A binder for this site faces a mixed chemical problem: arginines and acidic residues lie close to exposed tryptophans and other nonpolar side chains, spread over a helix, strands and loops. The target is a putative pyridoxamine 5'-phosphate oxidase domain-containing protein, and the binder is an antibody Fv. All structures and binding effects here are computed predictions, not laboratory measurements.

Target sequence: MDERQGSGPEHRAGPTERAHRTRPAEQDHRTRLTEQECREVLARTPAARLAVTRRGLPRIELVGLVHFDGEPVALLPEDSPVARALSEVISPRRLVALQTDDLTDSRREVHSVTAVARPRWIVGFDDVRECRRIAEARGLDVRSDTWFLAMTHPVLAGRRVSLRSVGQVPQDHARR

Starting antibody: VH: QVQLQESGAEVMKPGASVKISCKATGYTFTSAYIEWMKQRPGGGLEYIGEIDPEDGNTYYNEKFKGKATFTADTSSNTAYMQLSSLTSEDSAVYYCARWGIGLKYWGQGTTLTVSS VL: DIELTQSPATLSVTPGDSVSLSCRASQSIETYLHWYQQKSHEPPRLLIKYASVLQSGIPSRFSGSGSGTDFTLSINSVETEDFGMYFCGQTASDPITFGGGTKLEIK

Backbone model:
Amino acid sequence: MDERQGSGPEHRAGPTERAHRTRPAEQDHRTRLTEQECREVLARTPAARLAVTRRGLPRIELVGLVHFDGEPVALLPEDSPVARALSEVISPRRLVALQTDDLTDSRREVHSVTAVARPRWIVGFDDVRECRRIAEARGLDVRSDTWFLAMTHPVLAGRRVSLRSVGQVPQDHARR
Amino acid sequence: QVQLQESGAEVMKPGASVKISCKATGYTFTSAYIEWMKQRPGGGLEYIGEIDPEDGNTYYNEKFKGKATFTADTSSNTAYMQLSSLTSEDSAVYYCARWGIGLKYWGQGTTLTVSS
Amino acid sequence: DIELTQSPATLSVTPGDSVSLSCRASQSIETYLHWYQQKSHEPPRLLIKYASVLQSGIPSRFSGSGSGTDFTLSINSVETEDFGMYFCGQTASDPITFGGGTKLEIK
């Protein structure tokens, strides 16, 4: 069975090996993004949702997104509740989650990427200046109180999500 | 443009309670934590704790648990700190500050004198 | 609690001198250390945030350095308006703590 795309979805794959255990792997392949695909989504999306926990309380904030030195970088106002949560660096195991969706890739499909990473504030003068330049070139609003948070050592996971599933109640008609 | 206006100086007797206010203007009151600090004459600053005006959640430095109580009134954009069972050790200047990295925005301070 | 120890307690200088103030943390706080100036009857004024980032509106004669446990505030060519108290404060760990301060006074 050649995985090179040559047939439509209604292709009745009833041949010899079609019902083998390999089908779960093919299903994973169809819905999962590769690591390279995840990096590409992160590179082209200008915004993400950043989730952190402080004292057991989760917080989510919409943030600008750029790339610097090979890592995803979030833009945050210094006074936001998420910035408050990230102003403590006690445990080397502290992780945050960032998720972005590429709605412009396909009108029928969204590529959703989650990055779980160790956060690190970018504070070096030259690095901050470059992050600011990159963000401005991307058309993001960069204020004097904007801080840059690197997502270091990110673990990436991504999925293809159908907009029909997101935007519509299924037309359940084969309901018997 | 961010401003924090604290209530005026107070002179109190031991055993009483006092409520210090911190009125915020120039920003969305619920978008940032309010931090509280104490400064005794000739001494350094001590952190009392904080309140999230969005949901009323609080954190207190262990040293001040039972002494300080924070509330926030979103209709008046005002945070409050109540100090109970006052002693001479409570005589100090009390500051509110709005969270920002480095604690940029401070109130003018409220002087509390507890005289026996 | 993280203790911050400032030294010297008092520093007497002539306008035009360059000075350095020290702040030492009892454990690593990475770069979560901030510097404040306080004049009589005023709230603290943020000078340096995150060890080395100059706050907007602060003169460039102020600078900060250090990471981990040892931090320095430098004032290049002290001006008469710079006399007063200087505090360090850390936000790396709850509770927030401050140093005892260094008084910068005219010689």

Numbering runs sequentially along each chain, without following an antibody scheme. Antibody residues are marked heavy or light, and the others belong to the target. Each mutant is compared with the baseline, the best design up to that point.

## Heavy Tyr33Gly

Problem: What does heavy Tyr33Gly do in CDR-H1?

Solution: It is predicted to be strongly deleterious, so the baseline stays. The tyrosine hydrogen-bonds to Arg59 and lies against Pro81 and Arg84 of the target's helix. With glycine, no reliable binding pose emerges. Removing the side chain entirely may both leave a gap and make the loop too flexible.

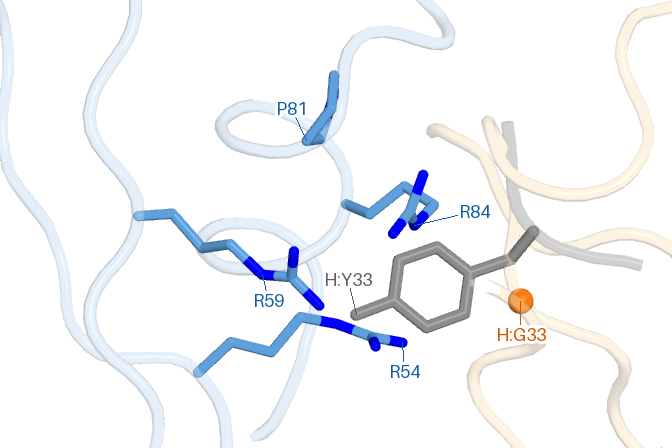
Heavy Tyr33Gly near target Arg54, Arg59, Pro81 and Arg84, with the old side chain in gray, the new residue in orange and the target in blue. Throughout, dashed lines are the polar contacts of just the one model drawn; the description keeps to bonds found in a majority of the models.

## Heavy Ala32Pro

Problem: How does heavy Ala32Pro, one position earlier, fare?

Solution: This mutant ranks higher and becomes the baseline. Alanine and proline both only graze Asp79. Elsewhere, heavy Lys104 gains a salt bridge to Glu78, while heavy Trp99 loses its packing on Asp79, heavy Ile101 leaves Trp121, and light Tyr32 drops a hydrogen bond to the Leu86 backbone. These mixed shifts do not clearly explain the gain; proline may steady the loop.

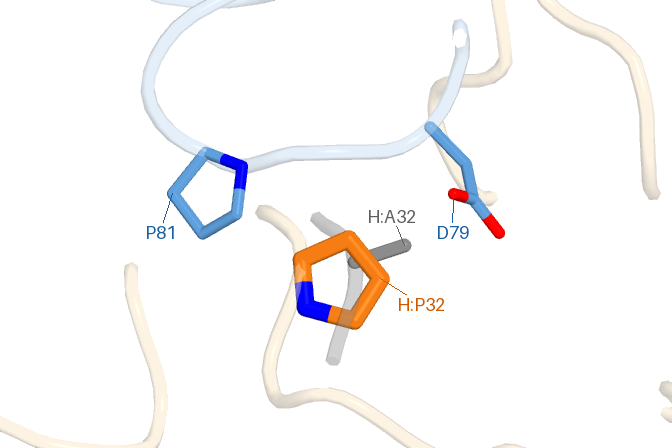
Heavy Ala32Pro beside target Asp79 and Pro81.

## Light Ala92Leu

Problem: What follows from light Ala92Leu in CDR-L3?

Solution: The mutant ranks far lower and is discarded. The alanine rests against Val89 in a target loop, and their backbones share a hydrogen bond. The leucine mutant cannot be placed with confidence. Backbone pairing requires a close approach, which the larger side chain probably obstructs.

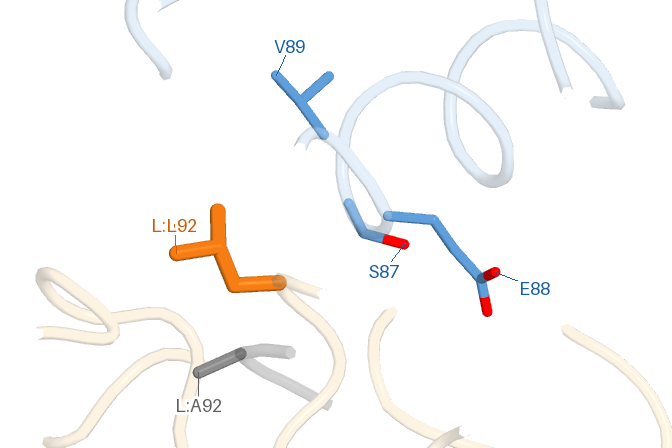
Light Ala92Leu with target Ser87, Glu88 and Val89.

## Heavy Gly100Asn

Problem: How does CDR-H3 respond to heavy Gly100Asn?

Solution: The change is predicted to be highly deleterious and is not kept. The glycine makes only glancing contact with Glu78 and Asp79, yet asparagine leaves the complex without a dependable pose. The loop may need a backbone shape that favors glycine, or may lack room for a side chain.

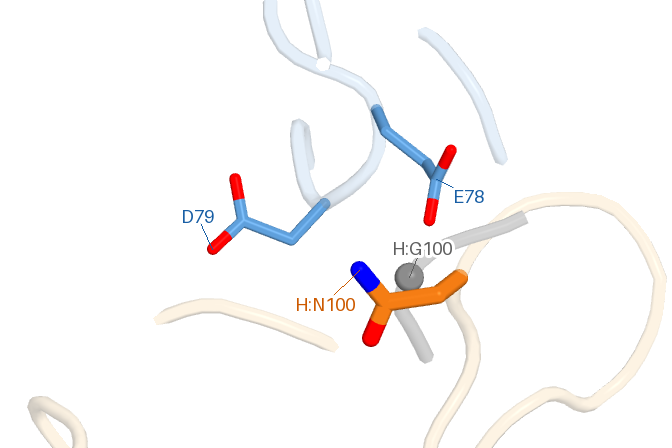
Heavy Gly100Asn next to target Glu78 and Asp79.

## Heavy Tyr59Glu

Problem: What is the effect of heavy Tyr59Glu in CDR-H2?

Solution: It ranks lower, and tyrosine stays. The ring lies against Arg55; glutamate keeps contact with that arginine and adds a salt bridge. The new contacts alone do not explain the decline. An aromatic face may suit the flat guanidinium group better than another acid in an already acidic part of the antibody.

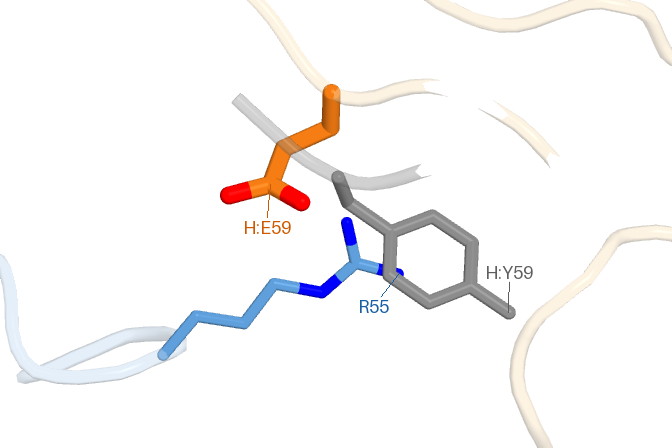
Heavy Tyr59Glu beside target Arg55.

## Heavy Ile101Arg

Problem: Where does heavy Ile101Arg, in CDR-H3, rank?

Solution: It ranks far below the baseline and is dropped. The isoleucine forms a backbone-to-backbone hydrogen bond with Glu78 and nestles against Glu78 and Trp147. Arginine could in principle pair with the glutamate, but no convincing pose results. The space seems to suit the shape of isoleucine rather than a long, charged chain.

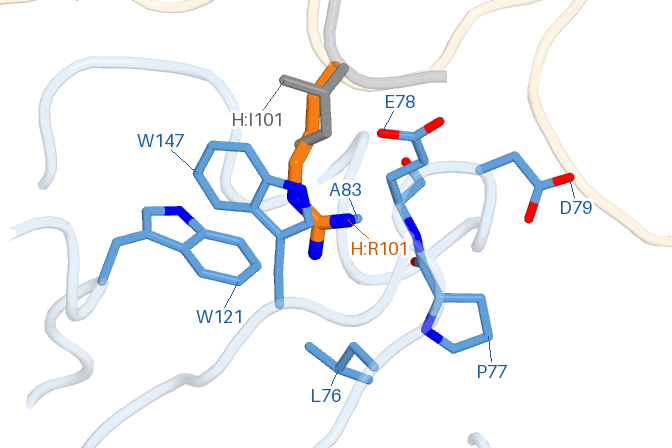
Heavy Ile101Arg, laid onto the earlier design's pose, near target Glu78, Asp79, Trp121 and Trp147.

## Light Asp94Tyr

Problem: What happens with light Asp94Tyr in CDR-L3?

Solution: A strongly deleterious effect is predicted, and aspartate remains. It forms a salt bridge with Arg55, though it also sits near the like-charged Glu88. Tyrosine would remove that repulsion, but the mutant has no trustworthy pose. Losing the charge pair, adding a bulky ring, or both may be responsible.

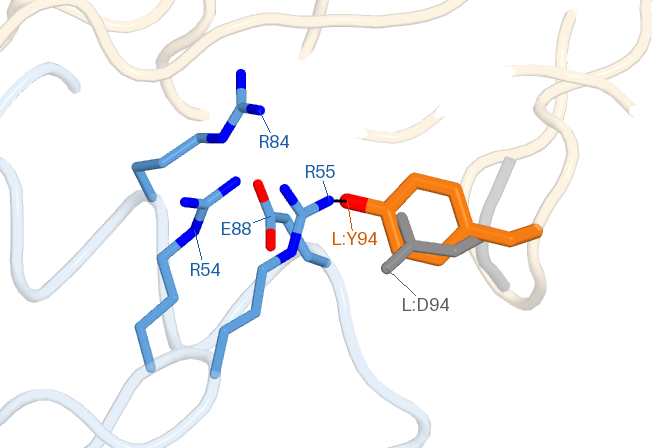
Light Asp94Tyr among target Arg54, Arg55, Arg84 and Glu88.

## Heavy Tyr33Trp

Problem: Back in CDR-H1, how does heavy Tyr33Trp compare?

Solution: This mutant ranks much lower and is set aside. In the current baseline, the tyrosine's clear contact is with Arg84. Tryptophan preserves aromatic character, but the binding pose becomes uncertain, suggesting that its wider ring system does not fit.

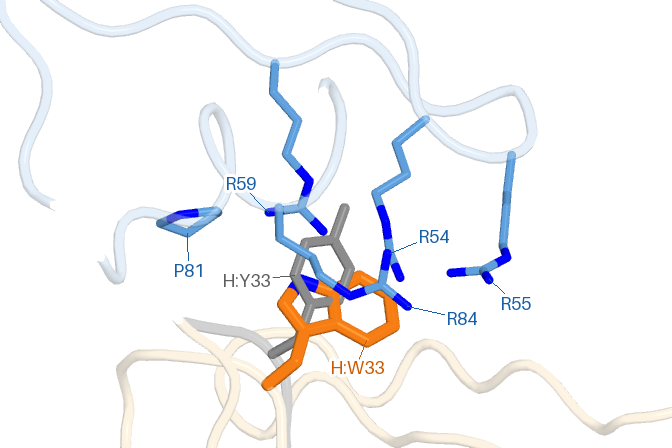
Heavy Tyr33Trp near target Arg54, Arg55, Arg59, Pro81 and Arg84.

## Heavy Tyr33Ser

Problem: What does heavy Tyr33Ser do at the same position?

Solution: It is predicted to be neutral, so the baseline is unchanged. Serine gives up the contact with Arg84 and just brushes Arg54, while heavy Ile101 regains Trp121. The ring therefore looks dispensable in this baseline. Glycine, tried in the starting design, may be too flexible and tryptophan too wide, whereas serine is neither.

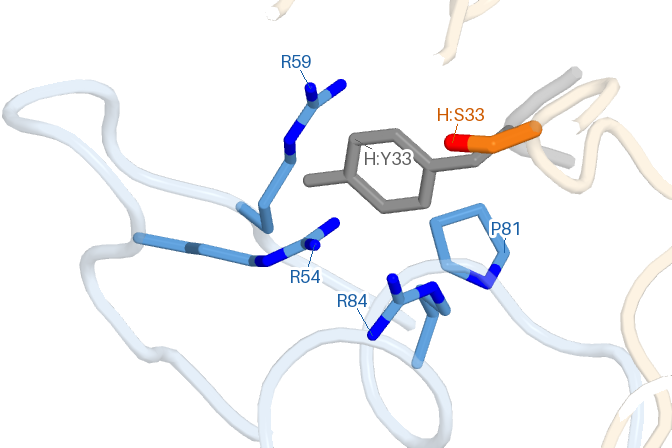
Heavy Tyr33Ser with target Arg54, Arg59, Pro81 and Arg84.

## Light Tyr50Leu

Problem: How does light Tyr50Leu in CDR-L2 turn out?

Solution: The change is predicted to be beneficial and is carried forward. Tyrosine contacts Trp147, whereas leucine reaches both Trp121 and Trp147 on the target's strands. Heavy Ile101 also meets Trp121, heavy Lys104 settles against Glu78, and light Asp94 pairs with Arg54, although light Tyr32 loses Glu88. A compact, branched side chain plausibly fits the tryptophan patch more snugly.

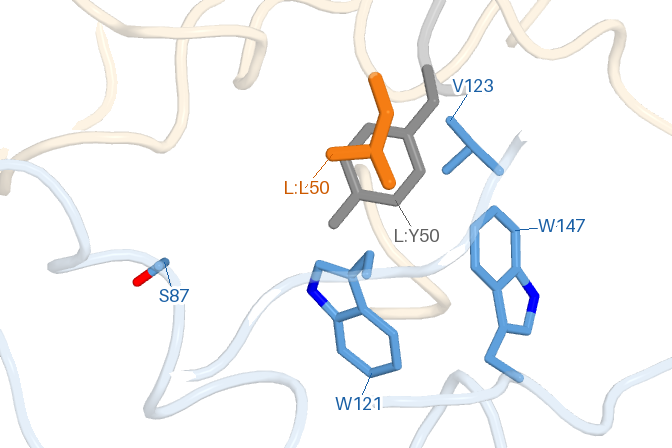
Light Tyr50Leu near target Ser87, Trp121, Val123 and Trp147.

## Light Asp94Glu

Problem: What comes of light Asp94Glu in CDR-L3?

Solution: The mutant ranks about level with the baseline and is not adopted. Aspartate now forms salt bridges with Arg54, Arg55 and Arg84. Glutamate keeps Arg54 and Arg55, loses Arg84, and presses against Glu88, whose like charge remains close. Heavy Arg98 adds packing on Asp79. Set beside the tyrosine mutant, this suggests that negative charge matters more than exact length.

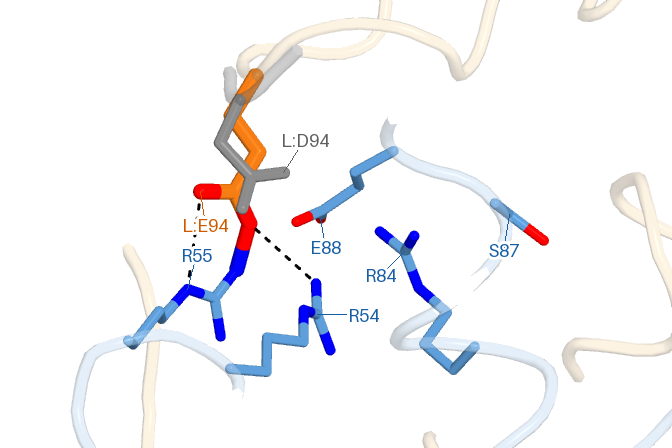
Light Asp94Glu among target Arg54, Arg55, Arg84 and Glu88.

## Light Lys49Tyr

Problem: What does light Lys49Tyr do in the framework just before CDR-L2?

Solution: It is predicted to be severely deleterious, and lysine is retained. The lysine forms a salt bridge with Glu78 and lies against Trp147; with tyrosine, no credible pose is found. A hydrocarbon stem with a charged tip probably serves both neighbors in a way that a neutral ring cannot.

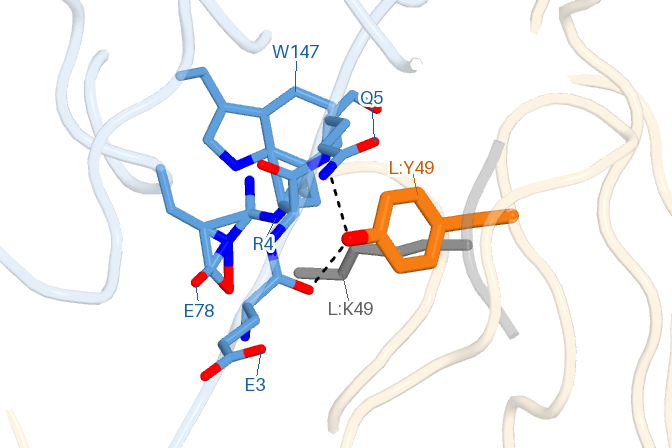
Light Lys49Tyr near target Glu78 and Trp147, with Glu3, Arg4 and Gln5 also drawn.

## Light Ile96Pro

Problem: How does the design respond to light Ile96Pro in CDR-L3?

Solution: It ranks higher, giving a new baseline. Isoleucine only skims Arg84, and proline only skims Arg55 and Arg84, so the benefit is probably indirect, through loop shape. Light Thr91 gains a hydrogen bond to the Ser87 backbone, light Glu30 a salt bridge to Arg94, and light Tyr32 contact with Glu88. In exchange, light Tyr32 leaves Trp121, light Asp94 loses Arg54, and heavy Lys104 no longer packs against Glu78.

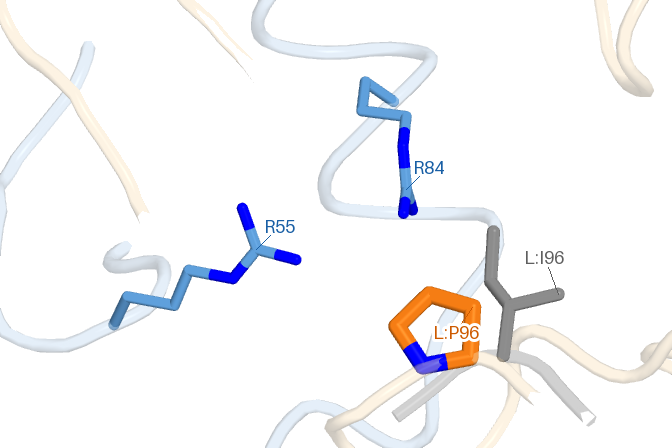
Light Ile96Pro near target Arg55 and Arg84.

## Light Tyr32Thr

Problem: What is the result of light Tyr32Thr in CDR-L1?

Solution: The mutant ranks far lower and is left behind. Tyrosine spans Ser87, Glu88 and Val89, where the target's helix runs into a loop, but threonine reaches only Ser87. Light Glu30 also loses its salt bridge to Arg94, and a new hydrogen bond from heavy Trp99 to the Glu78 backbone does not compensate. This stretch appears to need a broad side chain.

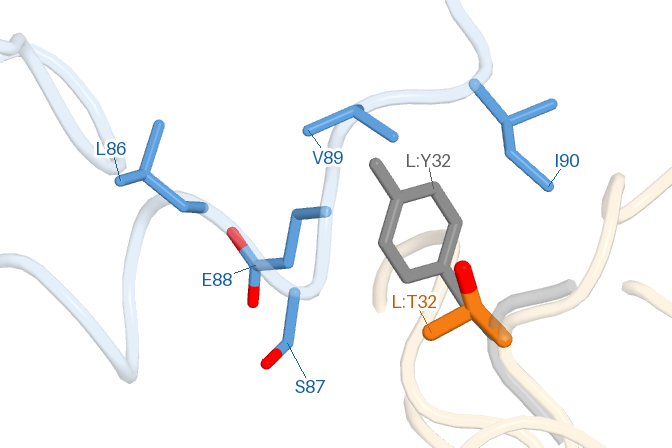
Light Tyr32Thr beside target Leu86, Ser87, Glu88, Val89 and Ile90.

## Light Pro95Val

Problem: How does light Pro95Val in CDR-L3 fare?

Solution: The prediction is strongly deleterious, so proline stays. Neither residue has lasting contact with the target. However, light Asp94 loses its salt bridge to Arg55, light Tyr32 leaves Glu88, and heavy Trp99 leaves Ser87, while heavy Tyr33 and heavy Glu50 gain packing on Arg54 and Arg55, respectively. Proline likely holds the loop in a shape that positions its neighbors.

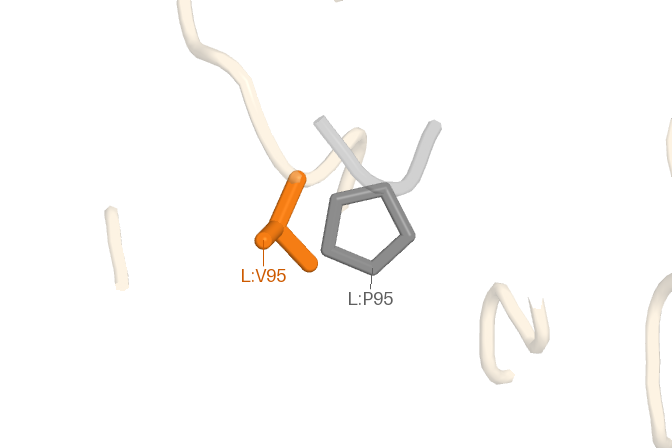
Light Pro95Val, with no target residue close enough to be drawn.

## Heavy Ile101Val

Problem: What does heavy Ile101Val do in CDR-H3?

Solution: It ranks much lower and is not kept. Valine still touches Glu78 and Trp147 but loses Trp121 and the backbone hydrogen bond to Glu78. Heavy Trp99 leaves Ser87, and light Glu30 loses Arg94. Light Tyr32 trades Glu88 for Trp121, while light Thr91 picks up Glu88. Together with the arginine mutant, this points to a closely fitted space where even one carbon matters.

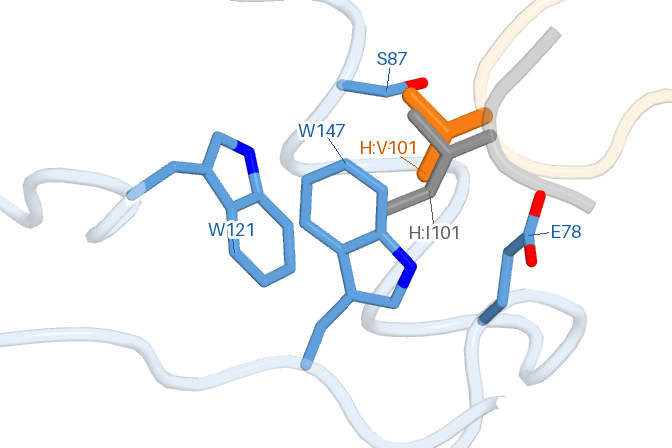
Heavy Ile101Val with target Glu78, Ser87, Trp121 and Trp147.

## Heavy Gly100Lys

Problem: How does heavy Gly100Lys, also in CDR-H3, compare?

Solution: It is predicted to be strongly deleterious, and glycine stays. Lysine lies against Glu78 and Asp79, which glycine merely grazes, and forms a salt bridge with Asp79. Light Tyr32 gains Trp121, but the salt bridges from heavy Lys104 to Glu78 and from light Glu30 to Arg94 disappear. As with asparagine, adding a side chain may distort the loop, here despite a complementary charge.

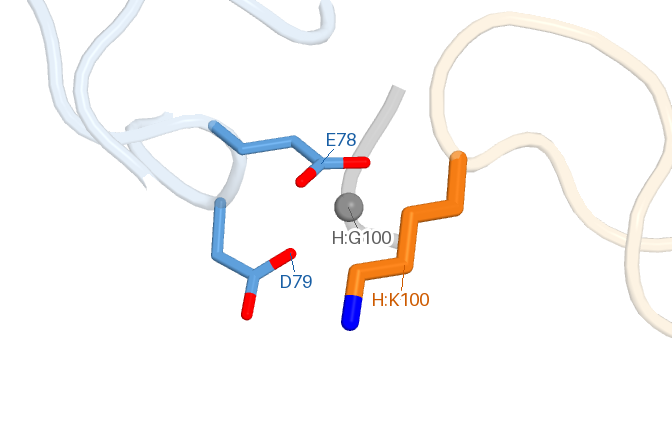
Heavy Gly100Lys next to target Glu78 and Asp79.

## What the target wants

The best design combines heavy Ala32Pro, light Tyr50Leu and light Ile96Pro. It ranks far higher than the starting antibody, and its interface is predicted with confidence.

Final antibody: VH: QVQLQESGAEVMKPGASVKISCKATGYTFTSPYIEWMKQRPGGGLEYIGEIDPEDGNTYYNEKFKGKATFTADTSSNTAYMQLSSLTSEDSAVYYCARWGIGLKYWGQGTTLTVSS VL: DIELTQSPATLSVTPGDSVSLSCRASQSIETYLHWYQQKSHEPPRLLIKLASVLQSGIPSRFSGSGSGTDFTLSINSVETEDFGMYFCGQTASDPPTFGGGTKLEIK

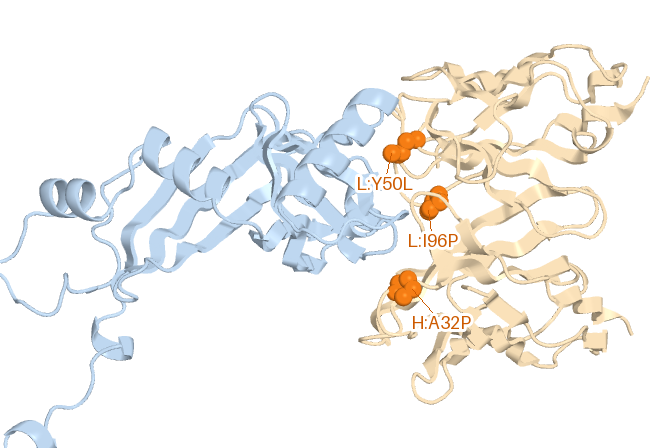
The whole final complex, with the target in pale blue, the antibody in pale orange and the side chains that differ from the start as orange spheres.

The predictions favor nonpolar side chains of the proper shape against Trp121 and Trp147: isoleucine at heavy 101 and leucine at light 50. Beside them, light Lys49 bridges Trp147 and Glu78. Tyrosine is favored at light 32, covering Ser87 through Val89, and at heavy 59, against Arg55.

The target's arginines are met by acids. Either aspartate or glutamate serves at light 94. Heavy Glu35, Glu50, Asp52 and Asp55 and light Glu30 also form modelled salt bridges, as do heavy Arg98 and Lys104 with the acidic target loop, though none of these positions was varied.

Loop shape appears to matter as well. The predictions favor proline at heavy 32, light 95 and light 96, glycine at heavy 100, and a small alanine at light 92, where the backbones pair. Heavy 33 accepts tyrosine or serine, but glycine and tryptophan are disfavored. The predictions argue against adding bulk at close approaches, trimming heavy Ile101 or light Tyr32, and giving up a fitted residue merely to gain a salt bridge.